# A helical minibinder against a NifU N-terminal domain

This site asks a binder to cover aromatic, aliphatic and sulfur-bearing side chains while accommodating the polar and charged groups around them, which give up water only at a cost. It belongs to a gammaproteobacterial protein of the NIF iron-sulfur cluster assembly system that contains a NifU N-terminal domain.

The target sequence: MFNNIIIDNFCNPDCQGTLSSPAIKLALGNPVCGDKVDIDLTLDSQGRVNNACFRAWGCTASLAMSNQFCRHVKGKTLEELNALSPEGIDALLGELEPAQQHCLDMLHKLFEQLKGKI

The starting design, an 88-residue minibinder: PPTPKERDEIAEAISKKLLLVADRMEKQQDKYGKLSKETEKELKEDLEEAVEKLTKQQMDDLRENYAYYIRKLPLFRRIFMKKWRKKQ

Co-folded model of the target and the binder:
């Protein structure tokens, strides 16, 4: 059963797309298994994420996670995003079924990549 | 004719119905190795409704977003791709 966070993000993926000059690019993927997530971010003059877009190939939970990540990071500074605790990251997706846990691992990896871009 | 906002709301509602049906199909196939005729009928009805109400671009977006189910579920793939090609 999908929770409401997954359903809303999958069925209304308002951050799906690409940006034409991203300041930050994040990427996850395993070409062997076919899962792939690409994230484009722009920053404003204050260092705040101005826009965020994704393209993803994978299961429903991975696509929904990518959209939720993009929604969350919009309007925040990299400092604010780096201060988010592991529990705070987990909370972004709500309660997940065991079969959906891999998308939570991917979400944590996106925040790790973002931290490396500072 | 519906506004851009109304078209987006229609597409979201159809996508939600398709997701719930696809999830039921996956669970039935994983558990029983086959799908019920009720679930098959519901999917066909939802896809026919989608073809009538969605733009070509919205159907293209659904094809991309549902790639997982299209890959995993042969019946979902057959029905969806038939209707998607008609929309082209």
């Amino acid at each position: 059963m999908f929770n409401n966070i997954i359903i809303d993000n999958f069925c209304n993926p308002d951050c799906q797309g690409t940006l034409s000059s991203p300041a930050i690019k994040l990427a996850l993927g395993n070409p062997v298994c076919g899962d792939k997530v690409d994230i484009d971010l722009t920053l404003d003059s204050q260092g705040r994420v101005n826009n965020a877009c994704f393209r993803a190939w994978g299961c429903t939970a991975s696509l929904a996670m990518s959209n939720q990540f993009c929604r969350h990071v919009k309007g925040k500074t990299l400092e604010e995003l780096n201060a988010l605790s592991p529990e705070g990251i987990d909370a972004l997706l709500g309660e997940l079924e065991p079969a959906q846990q891999h998308c939570l691992d991917m979400l944590h990896k996106l925040f790790e990549q973002l931290k490396g871009k500072i | 004719p519906p506004t851009p906002k109304e078209r987006d709301e229609i597409a979201e509602a159809i996508s939600k119905k398709l997701l719930l049906v696809a999830d039921r199909m996956e669970k039935q196939q994983d558990k029983y190795g086959k799908l019920s005729k009720e679930t098959e009928k519901e999917l066909k009805e939802d896809l026919e409704e989608a073809v009538e109400k969605l733009t070509k671009q919205q159907m293209d977006d659904l094809r991309e977003n549902y790639a997982y189910y299209i890959r995993k579920l042969p019946l979902f793939r057959r029905i969806f791709m038939k209707k998607w090609r008609k929309k082209q």

The structures and binding changes described here are computational predictions, not experimental observations. Each mutant is made from the working design, the best one so far, and compared with it.

At the outset, binder helix 1 lies against the target's Phe2, Ile7, Phe10, Cys11, Asn12 and Thr60. Helix 3 shares Phe10 and Thr60, and also reaches the target's Gln16, Arg55 and Cys59.

## Helix 3 and the target's Arg55

With lysine in place of the binder's Glu64, predicted binding is greatly reduced. The glutamate forms a salt bridge with target Arg55, whereas the mutant has no reliable bound position. Reversing the charge probably turns an attraction into a repulsion.

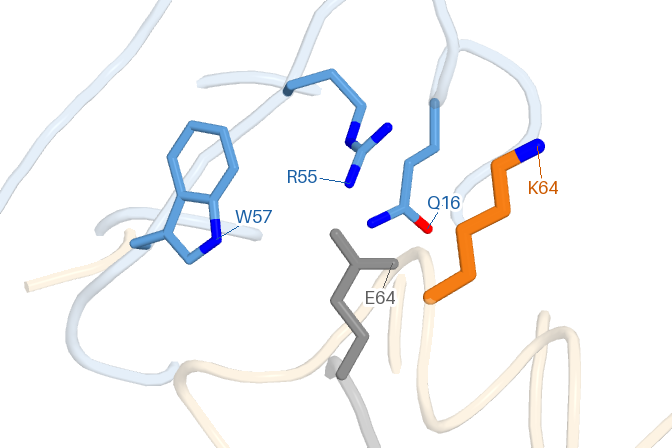
Lysine in place of Glu64, overlaid on the earlier pose near target Gln16, Arg55 and Trp57, with the old side chain gray, the new one orange and target residues blue. Dashes in these pictures mark polar contacts in a single prediction; a bond that most other predictions lack is treated as absent in the text.

## Helix 1 over the nonpolar patch

Phenylalanine in place of the binder's Leu19 makes the modelled interaction much weaker. Leucine nestles among target Phe2, Ile7, Phe10, Cys11 and Thr60, and the mutant cannot be placed with confidence. The ring is suitably hydrophobic but presumably too bulky and rigid.

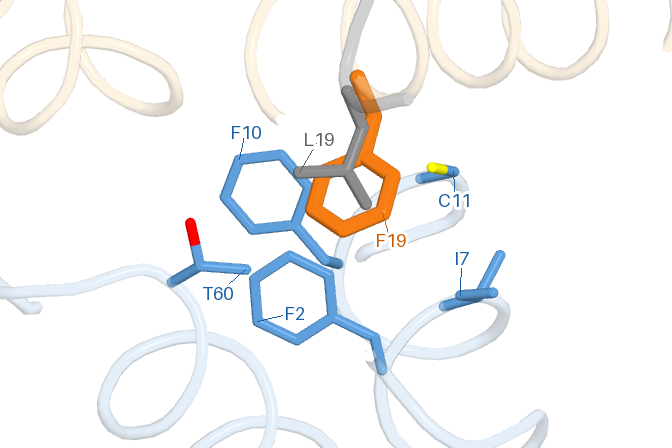
Phenylalanine in place of Leu19, overlaid on the earlier pose among target Phe2, Ile7, Phe10, Cys11 and Thr60.

Phenylalanine in place of the binder's Ser15 sharply reduces predicted binding. The serine, a helical turn from Leu19, rests against target Cys11. With the ring present the docking becomes uncertain, suggesting little spare room here.

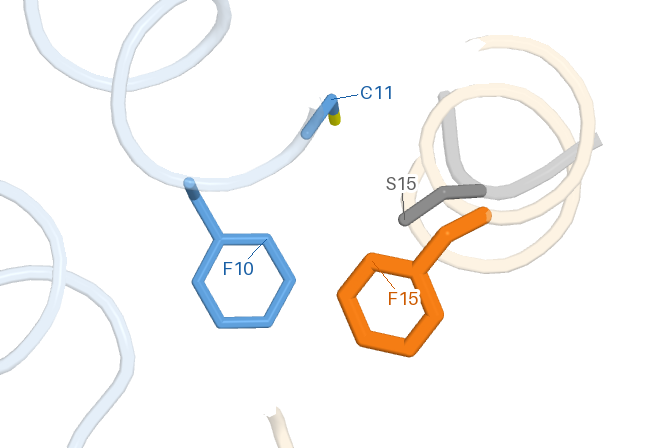
Phenylalanine in place of Ser15, overlaid on the earlier pose beside target Phe10 and Cys11.

With methionine in place of the binder's Leu19, the modelled interaction gets weaker. Leucine's seat on the nonpolar patch gives way to a poorly defined complex. Methionine costs less than phenylalanine, perhaps because it is flexible, but it lacks leucine's branched shape.

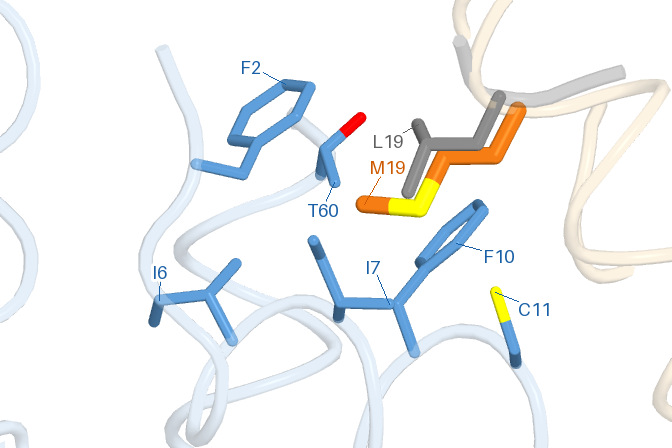
Methionine in place of Leu19, among target Phe2, Ile6, Ile7, Phe10, Cys11 and Thr60.

## The flanks of helix 1 and the packing on the target's Phe10

Arginine in place of the binder's Lys27 greatly improves predicted binding. The lysine, on helix 1, only grazes target Met1, while arginine forms a salt bridge with Glu97 in a target loop. Both are positive, so the gain likely comes from arginine's reach and its broad, hydrogen-bonding guanidinium group. This mutant becomes the working design.

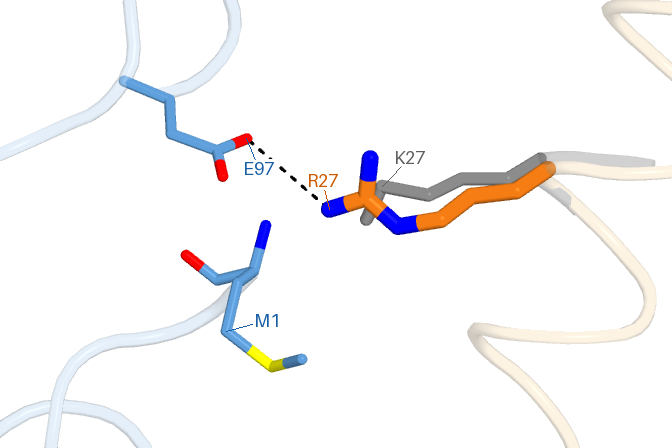
Arginine in place of Lys27, with target Met1 and Glu97.

With lysine in place of the binder's Asp8, predicted binding is reduced. The aspartate, early in helix 1, has no lasting contact with the target, and lysine merely brushes target Asn12. Meanwhile the binder's Glu12 and Lys16 lose contact with target Cys11, which may reflect a shift of the helix.

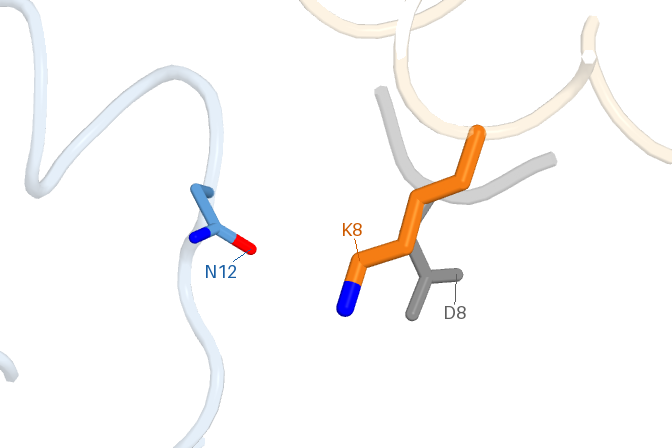
Lysine in place of binder Asp8, near target Asn12.

The next mutant combines arginine in place of the binder's Leu19 with phenylalanine in place of its Tyr66, and the modelled interaction gets far weaker. Leu19 covers the nonpolar patch and Tyr66 leans on target Phe10 from helix 3, but the mutant finds no convincing arrangement. Burying a charge is the likelier problem, although the replacements are not tested separately.

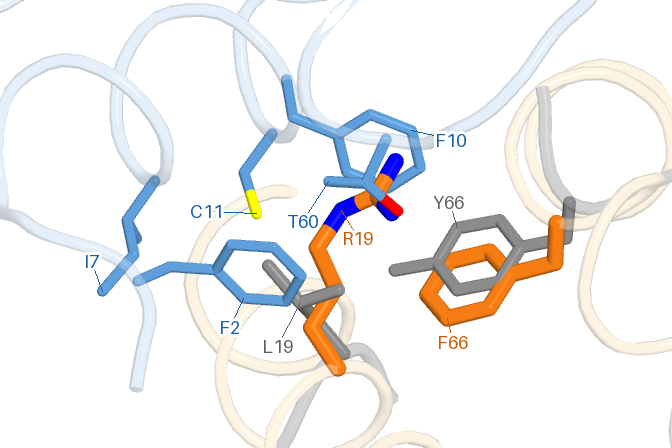
Arginine in place of Leu19 and phenylalanine in place of Tyr66, overlaid on the earlier pose near target Phe2, Ile7, Phe10 and Cys11.

Glutamine in place of the binder's Arg7, together with lysine in place of its Asp8, improves predicted binding. Neither original residue steadily engages the target, nor does Gln7, and Lys8 only skims target Asn12, so the contacts do not explain the gain. Since Lys8 alone is unfavorable in the same background, Gln7 makes the difference in this pairing, possibly by avoiding adjacent positive charges on helix 1. Both replacements join Arg27 in the working design.

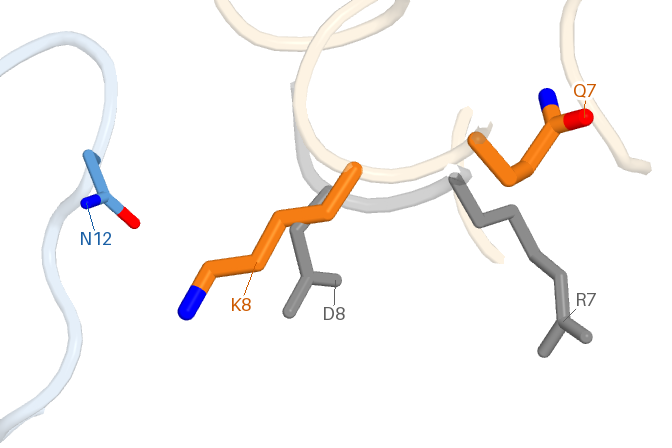
Glutamine in place of binder Arg7 and lysine in place of binder Asp8, near target Asn12.

Valine in place of the binder's Tyr66 leaves the modelled interaction much weaker. Tyrosine lies against target Phe10, which the shorter valine scarcely reaches. The binder's Lys16 and Leu19 also lose their packing against target Cys11, so this ring on helix 3 may help seat helix 1.

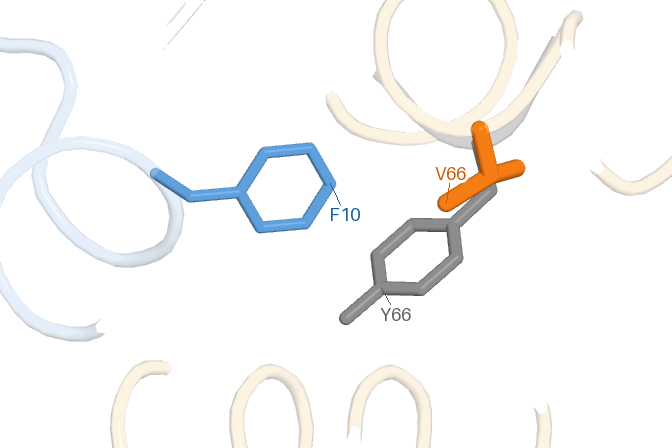
Valine in place of Tyr66, beside target Phe10.

## Helix 1 around the target's Phe2

With phenylalanine in place of the binder's Asp23, predicted binding falls steeply. Aspartate sits against target Phe2, where an aromatic partner might seem natural, yet the mutant has no dependable placement. The ring may simply not fit.

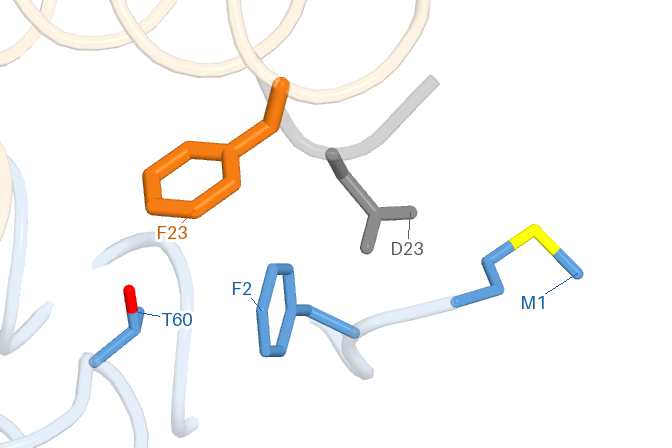
Phenylalanine in place of Asp23, overlaid on the earlier pose near target Met1, Phe2 and Thr60.

Valine in place of the binder's Asp23 greatly weakens the modelled interaction. Contact with target Phe2 survives, but binder Leu19 parts from target Ile7, and binder Arg27 loses its salt bridge to target Glu97. Aspartate may help orient Arg27, one turn away, as neither valine nor phenylalanine could.

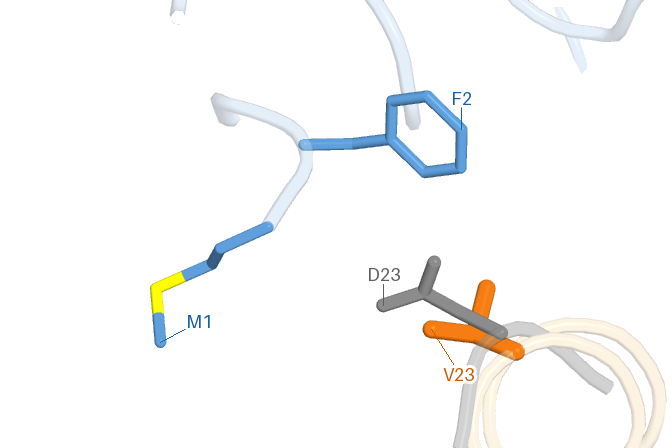
Valine in place of Asp23, with target Met1 and Phe2.

When the binder has glutamate in place of Leu19 and asparagine in place of Asp23, predicted binding is much reduced. Both original residues touch target Phe2, and the mutant's position on the target is unresolved. A carboxylate on the nonpolar patch is probably costly, but losing the charge of Asp23 could also contribute.

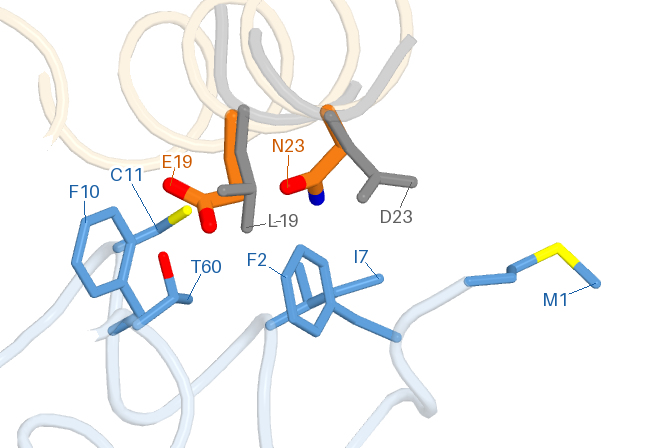
Glutamate in place of Leu19 and asparagine in place of Asp23, overlaid on the earlier pose near target Phe2, Ile7, Phe10 and Cys11.

Lysine in place of the binder's Leu19 makes the modelled interaction far weaker. Without leucine on the patch around target Phe2 and Phe10, no trustworthy complex emerges. Lysine's hydrocarbon stem apparently cannot make up for bringing a charged tip into nonpolar surroundings.

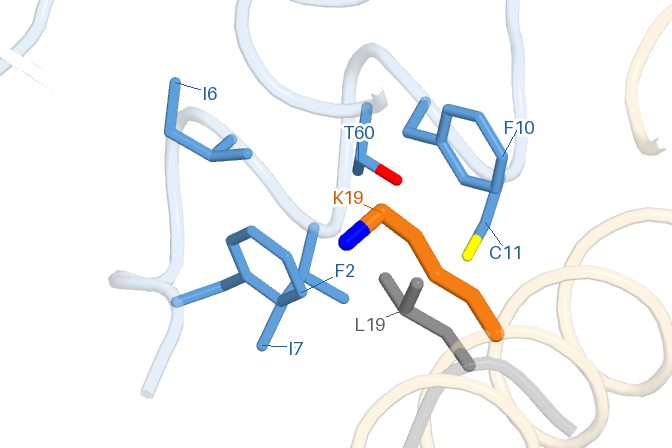
Lysine in place of Leu19, overlaid on the earlier pose among target Phe2, Ile6, Ile7, Phe10, Cys11 and Thr60.

## Helix 1 beside the target's Cys11 and Asn12

Glutamine in place of the binder's Glu12, combined with methionine in place of its Leu19, greatly reduces predicted binding. Glu12 touches target Cys11 and Asn12 but lies near the like charge of target Asp8. Glutamine removes that repulsion and hydrogen-bonds to Asn12, while giving up Cys11. Methionine keeps leucine's partners except target Thr60. Its earlier result makes methionine a suspect, but glutamine's own effect is unknown.

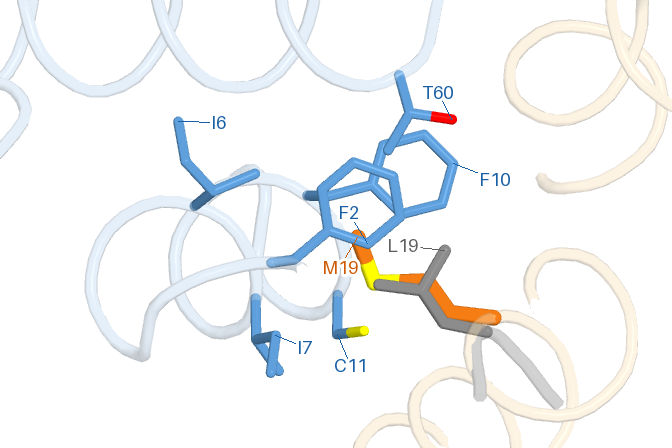
Methionine in place of Leu19 in the double mutant, among target Phe2, Ile6, Ile7, Phe10, Cys11 and Thr60.

With isoleucine in place of the binder's Glu12, the modelled interaction gets stronger. Isoleucine preserves the packing against target Cys11 and Asn12 without putting a negative charge beside target Asp8. Relief of that repulsion, together with a suitable shape, plausibly accounts for the gain. Ile12 enters the working design.

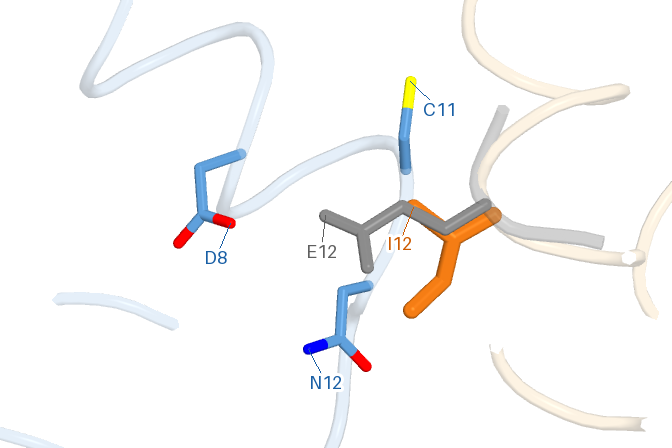
Isoleucine in place of Glu12, with target Asp8, Cys11 and Asn12.

Leucine in place of the binder's Ile12 reduces predicted binding by a large margin. Both isomers meet target Cys11 and Asn12, so the contacts offer no explanation. Removing the charge is evidently not enough, and isoleucine's branch near the backbone may fit this surface better.

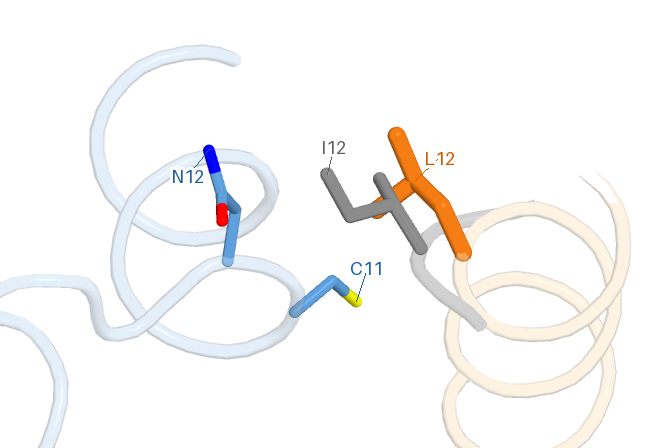
Leucine in place of Ile12, beside target Cys11 and Asn12.

## The interface as a whole

The best design of the series carries Gln7, Lys8, Ile12 and Arg27. Its interface is modelled with confidence, and its predicted binding is greatly improved over the start.

Its sequence: PPTPKEQKEIAIAISKKLLLVADRMERQQDKYGKLSKETEKELKEDLEEAVEKLTKQQMDDLRENYAYYIRKLPLFRRIFMKKWRKKQ

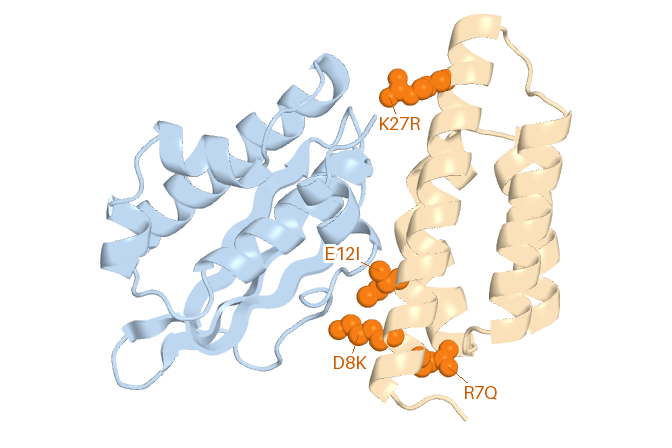
The whole final complex, with the target pale blue, the binder pale orange and the side chains that differ from the start as orange spheres.

The predictions favor a closely fitted nonpolar center on binder helix 1. Leucine at position 19 covers the target's Phe2, Ile7, Phe10, Cys11 and Thr60, while isoleucine at 12, a small serine at 15 and lysine at 16 gather around target Cys11. Further along, aspartate is preferred at 23 beside target Phe2, and arginine at 27 pairs with target Glu97. At the binder's periphery, Lys8 is favored only alongside Gln7.

On helix 3, the predictions favor an acid at 64 opposite target Arg55 and a tyrosine ring at 66 against target Phe10. The binder's Asn65 hydrogen-bonds to target Gln16 and rests against Phe10 and Leu63, its Tyr68 covers target Cys59, and its Tyr69 hydrogen-bonds to target Thr60, though these positions are never varied.

The changes to avoid, by these predictions, are charge or altered shape at binder position 19, a bulky ring at 15, hydrophobic replacements at 23, a positive charge at 64 and a short side chain at 66. Hydrophobicity alone is a poor guide, since at position 12 even leucine and isoleucine are not interchangeable.